# Mutating a nanobody against a putative HTH-type transcriptional regulator

Target, a putative HTH-type transcriptional regulator from Actinomycetes: MRSLTAIASALGTSAQALMAAAEANVPLVEPVSVVRHDTVAVDSPGGSVRSLVRGARAMLPSEYTGAPASFHDYFQHDGEEFVYVVSGRIEVDVDGVLHTVAAGESVYYAGGVRHRWRGLDGEQVRLVVVQQNA

Starting nanobody, numbered sequentially along the chain: QVQLQESGGGLVQPGGSLRLSCAASGRIFNPLGTSWFRQAPGKEREFVAVAVTKNGKTFYADSVQGRFTVSRDDAKNTVYLQMNSLKPEDTAVYYCAILQQLQPLVEWLYWGQGTQVTVSS

Predicted complex (target, then binder):
Amino acid sequence: MRSLTAIASALGTSAQALMAAAEANVPLVEPVSVVRHDTVAVDSPGGSVRSLVRGARAMLPSEYTGAPASFHDYFQHDGEEFVYVVSGRIEVDVDGVLHTVAAGESVYYAGGVRHRWRGLDGEQVRLVVVQQNA
Amino acid sequence: QVQLQESGGGLVQPGGSLRLSCAASGRIFNPLGTSWFRQAPGKEREFVAVAVTKNGKTFYADSVQGRFTVSRDDAKNTVYLQMNSLKPEDTAVYYCAILQQLQPLVEWLYWGQGTQVTVSS
């Protein structure tokens, strides 16, 4: 079997992110799940993310710790998305229109709208991001 | 909602060939890659092949290297798996899967419904 790391690198991702995606796709029918601080995060030099639900649900909430200081390529998907800033400040680019979102504030955008965010002023950022599973 | 549907499965004799197709019924923006998996009765689902979107590189499980070819037709938004020199060990339900990056560090794997491939005399 070829190395998962080599395949992930060729795909522009990490083995960690691939394994997290595989776990997230498991269909679960349990009506209640509690996520504690023991869930596995996907890490990078610019920050980390962990899922706040188990399995494939209609809502896909995640917690980000950290954000890159500069914009990268746009993300785009059919599901609508909600971003709440727990701490720090971010700049969100929604299809070319910039919004500054600070702690206690949020931004929403409809599915299909390209978006990206970056951290501001070197502040430690924490976000809760909820994406519709479309 | 995004759904994937495989086609082209069937019954074939050892040494024969089949071409599987995978079509998406919705939009998957900027996928990272498109892959094929298979699951034989009583076994875990296993990786077969992947085509990387960015550069077109392909990777194969050792058991199918040289016999299977994954390709895509961007105009038709369709992915193919050409299976040559089929063996009874290739009997399985074949699934296509498309990997999309949804957010920084967060990826989603869309699965198809599966198509049966049976290789027997």

All structures and outcomes here are computed predictions, not measurements.

## Trial 1: R27Y/L32F/V52W/Q103I

Does predicted binding rise after R27Y/L32F/V52W/Q103I?

Result: No, it falls sharply, and no reliable complex emerges. Originally, binder Arg27 forms a salt bridge with target Asp78, and binder Gln103 hydrogen-bonds to target Tyr64 and Glu81. Neither replacement can reproduce those interactions, and the larger rings at binder positions 32 and 52 may crowd the target.

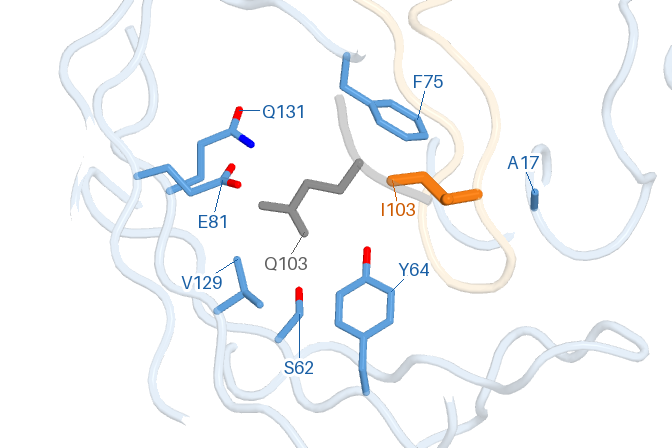
Q103I, overlaid on the earlier pose near target Tyr64 and Glu81, with the old side chain gray, the new one orange and target residues blue. Here and below, any dashes link polar atoms that lie close in one sampled model; the text goes by what most predictions agree on, which may be fewer bonds.

## Trial 2: L109I

Is L109I likely to hurt the interaction?

Result: No, it is predicted to help. This CDR3 residue keeps its backbone hydrogen bond to target Asn25 and now rests against target Ala21 and Ala22. Branching nearer the backbone seems to suit this helical surface. The variant becomes the parent sequence, on which further mutations are made.

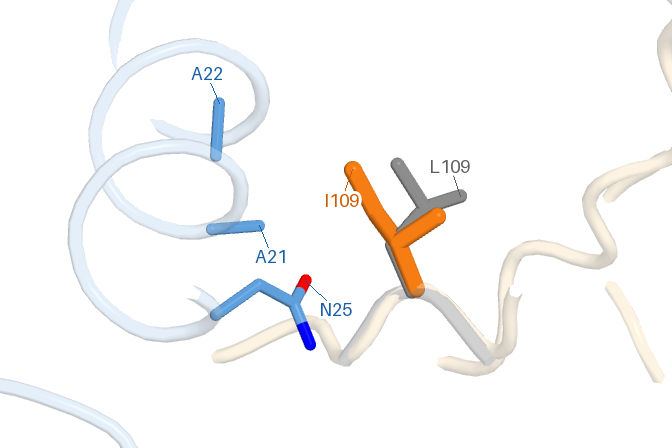
L109I beside target Ala21, Ala22 and Asn25.

## Trial 3: F29W/L99I/L102R

Is the F29W/L99I/L102R variant predicted to bind more tightly or more loosely than the parent sequence?

Result: More tightly, and all three mutations carry forward. In CDR1, Trp29 adds a hydrogen bond to target Gln76. In CDR3, position 99 trades target Leu18 for Leu11, while Arg102 adds hydrogen bonds to target His77, Asp78, Gln131 and Ala134. These bonds may outweigh the loss of binder Arg27's salt bridge, though no mutation is tested alone.

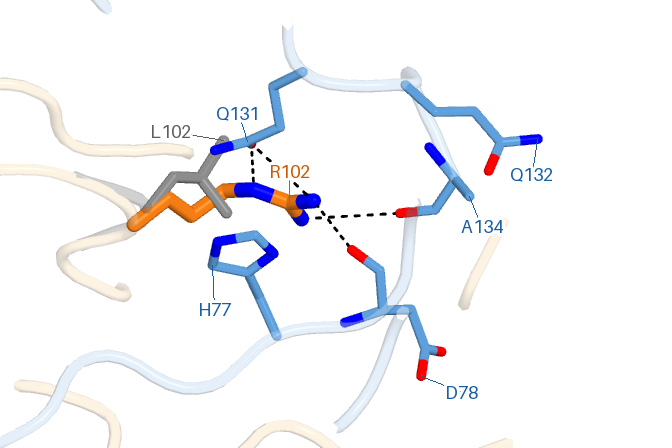
L102R among target His77, Asp78, Gln131 and Ala134.

## Trial 4: W29F/S35I/V52P/E107L

A quick check on W29F/S35I/V52P/E107L: gain, loss or wash?

Result: A predicted gain, giving a new parent sequence. Binder Ile35 lies against target Ile7 and Leu11, where serine made little contact. Binder Leu107 replaces glutamate's hydrogen bond to target Thr13 with packing across Thr13, Ala17 and Leu18. Covering these largely nonpolar residues plausibly compensates for binder Phe29 losing tryptophan's hydrogen bond and Pro52 only grazing the target.

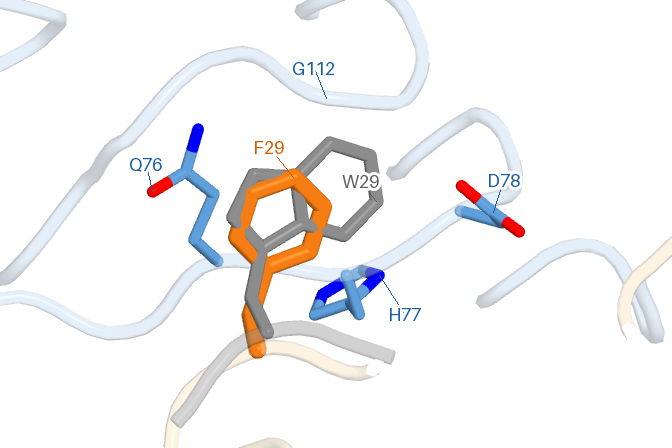
W29F near target Gln76, His77, Asp78 and Gly112.

## Trial 5: F29K/P104V/I109F

Does computed binding increase with F29K/P104V/I109F?

Result: No, it drops steeply. Binder Lys29 loses contact with target His77. Binder Val104 shifts toward target Ser44 and Val49, giving up proline's contacts with Phe75 and Trp117 and the backbone hydrogen bond to Tyr64. Binder Phe109 reaches target Leu18, but binder Ile35 loses its helix contacts. The damage may be spread across several sites.

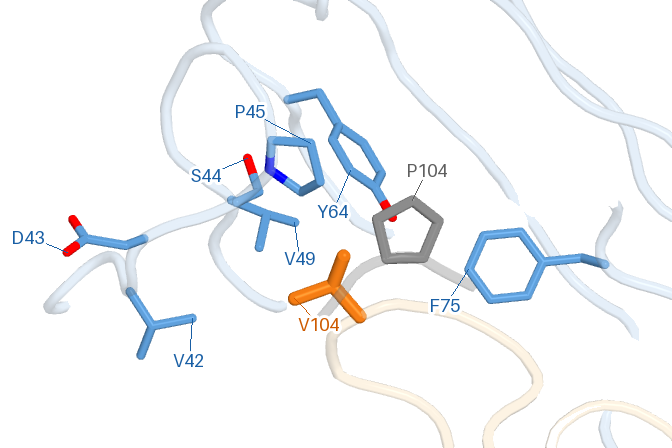
P104V amid target Ser44, Val49, Tyr64 and Phe75.

## Trial 6: L32I/A51L

Would you expect L32I/A51L to weaken the interaction?

Result: No, predicted binding stays about the same, and the parent sequence is retained. In CDR1, Ile32 keeps target Thr13 and picks up Leu11, which binder Ile35 loses. CDR2 position 51 has no persistent contact before or after. Small gains and losses may cancel.

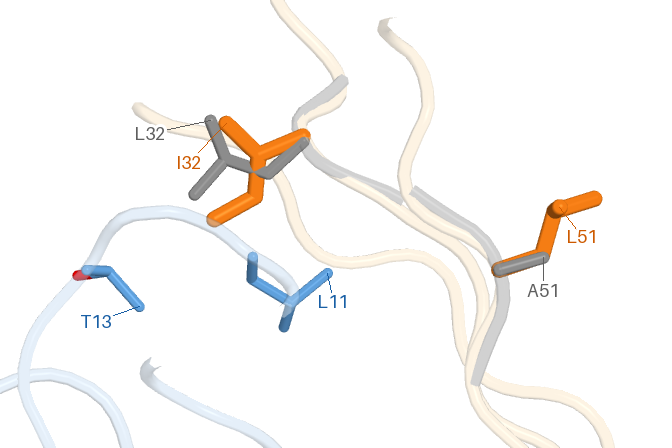
L32I/A51L with target Leu11 and Thr13.

## Trial 7: R102L/Q103G/I109L

Does R102L/Q103G/I109L make modelled binding tighter or looser?

Result: Looser. Without a side chain, binder Gly103 forfeits hydrogen bonds to target Glu81 and His115 and contact with Trp117, a plausible cause. However, binder Leu102 also gives up arginine's side-chain hydrogen bonds, and binder Leu109 loses target Ala22, so the cost cannot be assigned to one mutation.

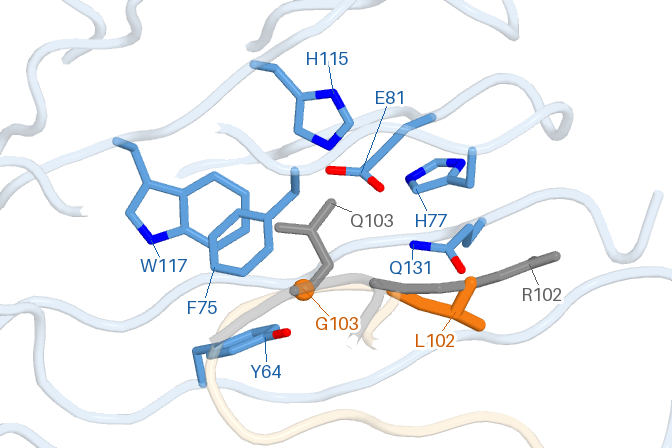
R102L/Q103G near target His77, Glu81, His115 and Trp117.

## Trial 8: Q103D/I109R

Is Q103D/I109R a gain, a loss or a wash?

Result: A large predicted loss. With no dependable pose, only the old contacts offer clues. Binder Asp103 would bring a negative charge near target Glu81, and binder Arg109 would place a charged side chain against nonpolar target Ala21 and Ala22.

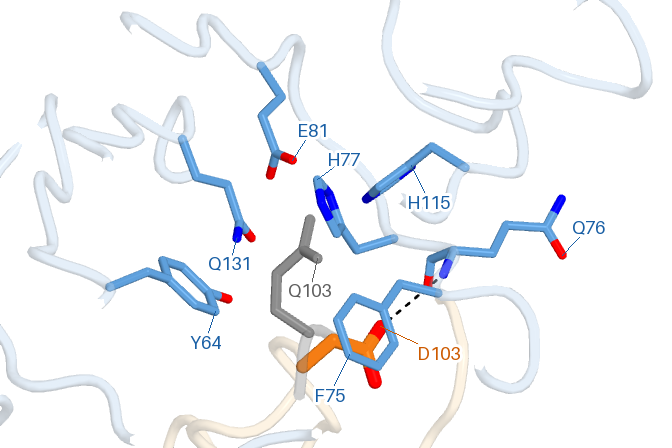
Q103D with target Tyr64, Glu81 and His115.

## Trial 9: L32D/P52I/R102K/P104R

Does predicted affinity rise after L32D/P52I/R102K/P104R?

Result: No, it falls greatly, and the nanobody's placement becomes uncertain. Charges replace binder Leu32, which touched target Thr13, and binder Pro104, which sat against target Phe75 and Trp117. Burying those charges is probably costly, although the other two mutations may contribute.

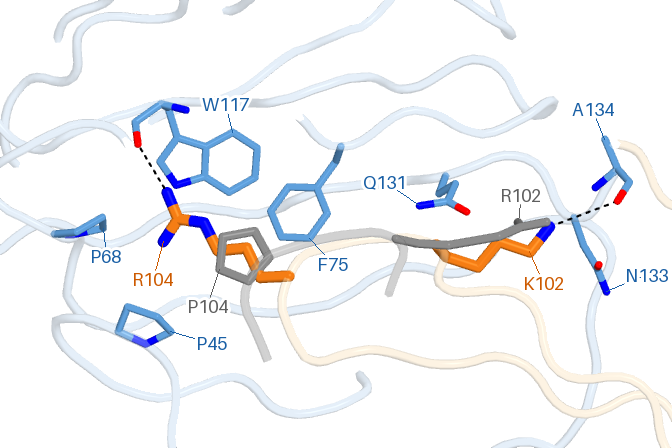
P104R/R102K near target Phe75, Trp117, Gln131 and Ala134.

## Trial 10: L107R

Is L107R likely to harm binding?

Result: Yes, the predicted harm is severe. This mutation alone leaves no convincing bound structure. Binder Leu107 nestles against target Thr13, Ala17 and Leu18, a patch that presumably cannot accommodate a long, positive side chain. The starting glutamate did fit here, hydrogen-bonding to Thr13, so charge as such is not excluded.

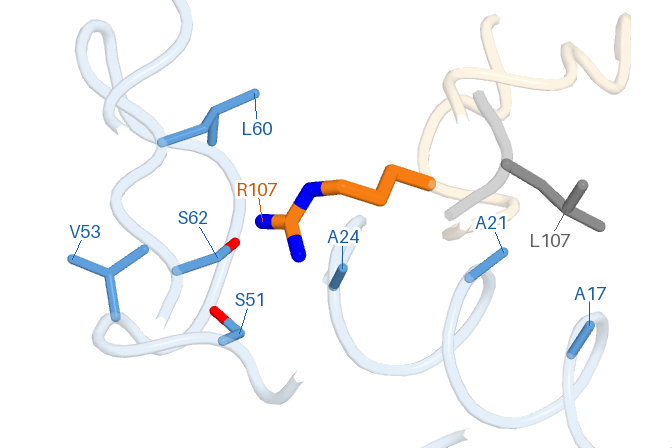
L107R among target Ala17, Ala21, Val53 and Leu60.

## Trial 11: V106P

Should the V106P variant hold the target more tightly or more loosely than the parent sequence?

Result: Far more loosely, by prediction. Binder Pro106 loses valine's contact with target Val49 and merely brushes Leu60 and Gln131. Binder Gln100 and Gln103 also lose their hydrogen bonds to target Gln76 and Glu81, respectively. Proline's constrained backbone probably reshapes CDR3 beyond the mutated site.

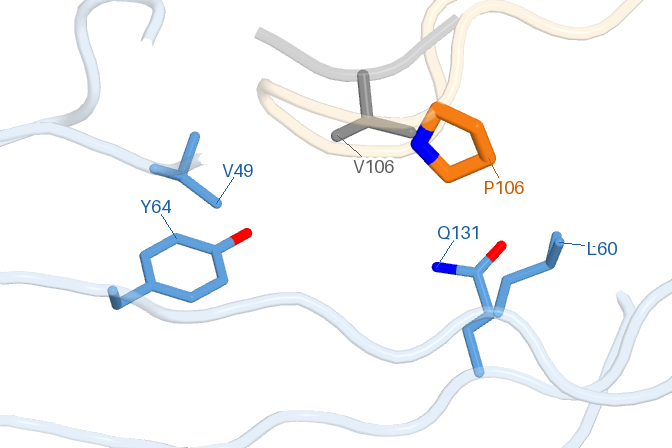
V106P with target Val49, Leu60, Tyr64 and Gln131.

## Trial 12: F59G/Q103H/L107R/I109L

Gain, loss or wash for F59G/Q103H/L107R/I109L?

Result: A heavy predicted loss, without a trustworthy pose. L107R was very damaging alone and may suffice to explain it. Removing the CDR2 ring that touched target Ala10, or altering the binder's partner for target Glu81, could add to the cost.

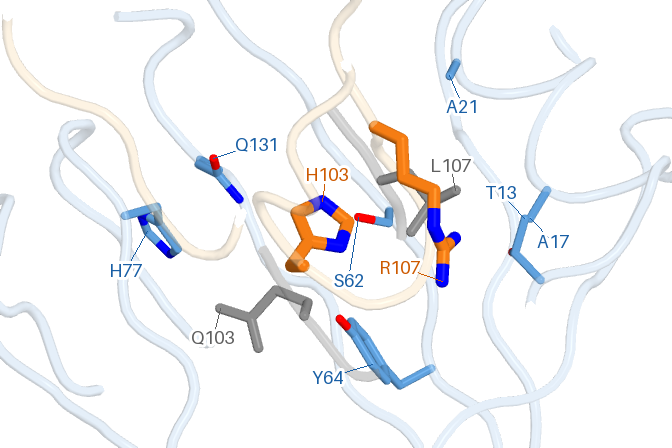
Q103H/L107R near target Thr13, Ala17, Tyr64 and His77.

## Trial 13: R102L/P104Y

Does modelled binding strengthen after R102L/P104Y?

Result: Yes, it strengthens, and both mutations enter the parent sequence. Binder Tyr104 keeps the backbone hydrogen bond to target Tyr64, adds a hydrogen bond to Ser44, and fits among Tyr64, Pro68, His72 and Phe75. Binder Leu102 sheds arginine's hydrogen bonds but lies against target His77 and Gln131. A hydroxyl-bearing ring plausibly suits the aromatic pocket, though neither mutation is isolated.

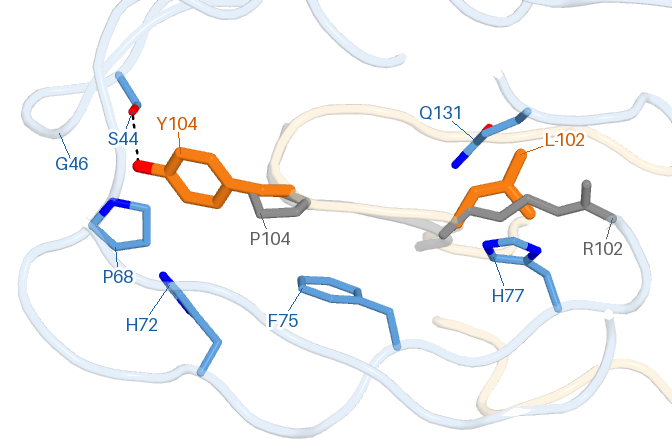
P104Y/R102L among target Ser44, Pro68, His72, Phe75 and His77.

## Trial 14: F29L/Q101N/Y104G

Is F29L/Q101N/Y104G expected to hurt the interaction?

Result: Yes, predicted binding is much weaker. Binder Gly104 loses tyrosine's hydrogen bonds and nearly all its packing, and neighbouring Leu105 loses target Ser44 and Ser48. The shorter binder Asn101 scarcely reaches target Phe75. Binder Leu29 keeps phenylalanine's partners, so the CDR3 mutations are the likelier cause.

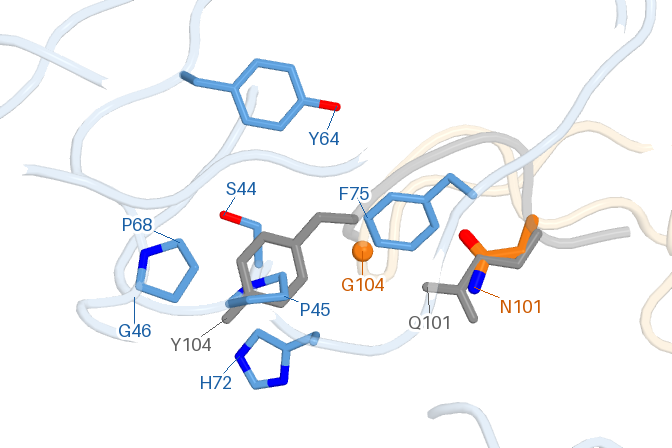
Y104G/Q101N beside target Ser44, Tyr64, His72 and Phe75.

## Trial 15: Q103L/L107M

Is predicted binding tighter or looser with Q103L/L107M?

Result: Much looser, with no well-defined complex. Binder Leu103 cannot supply glutamine's hydrogen bond to target Glu81, possibly leaving that charge buried without a partner. The more flexible binder Met107 may also fit less well against target Ala17 and Leu18.

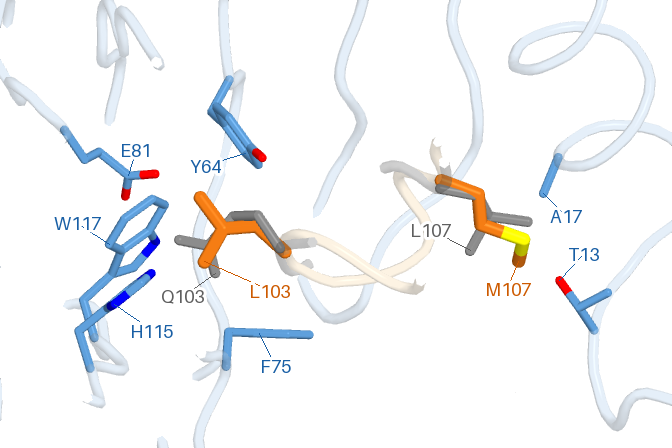
Q103L/L107M with target Thr13, Ala17, Glu81 and Trp117.

## What this target wants from a binder

The best design comes from trial 13. It carries S35I/V52P/L99I/P104Y/E107L/L109I, with positions 29 and 102 back at their starting residues. Its interface is confidently modelled, and it is predicted to bind far better than the starting nanobody.

Final sequence: QVQLQESGGGLVQPGGSLRLSCAASGRIFNPLGTIWFRQAPGKEREFVAVAPTKNGKTFYADSVQGRFTVSRDDAKNTVYLQMNSLKPEDTAVYYCAIIQQLQYLVLWIYWGQGTQVTVSS

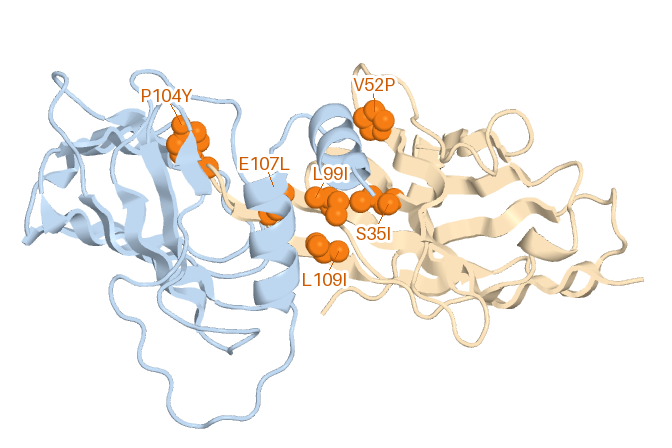
The final complex, with the target pale blue, the binder pale orange and side chains that differ from the start as orange spheres.

CDR3 carries most of the interface. The predictions favor glutamine at binder position 103, hydrogen-bonding to target Glu81. Every variant replacing it fares worse, though always alongside other mutations. They also favor tyrosine at 104, among target Tyr64, His72 and Phe75, with binder Leu105 and Val106 covering target Val49. Binder Trp108 contacts target Ala24 and Leu60 but, like Leu105, is never varied.

Against the target's helices, the predictions favor branched nonpolar side chains: binder Ile35, Ile99, Leu107 and Ile109, of which only Ile109 is introduced alone. Binder positions 29 and 102 appear more tolerant, with phenylalanine or tryptophan at 29 and leucine or arginine at 102 all occurring in improved designs.

The clearest choices to avoid are arginine at binder position 107 and proline at 106. Less directly, the predictions also disfavor removing target Glu81's hydrogen-bond partner or emptying the pocket around binder position 104.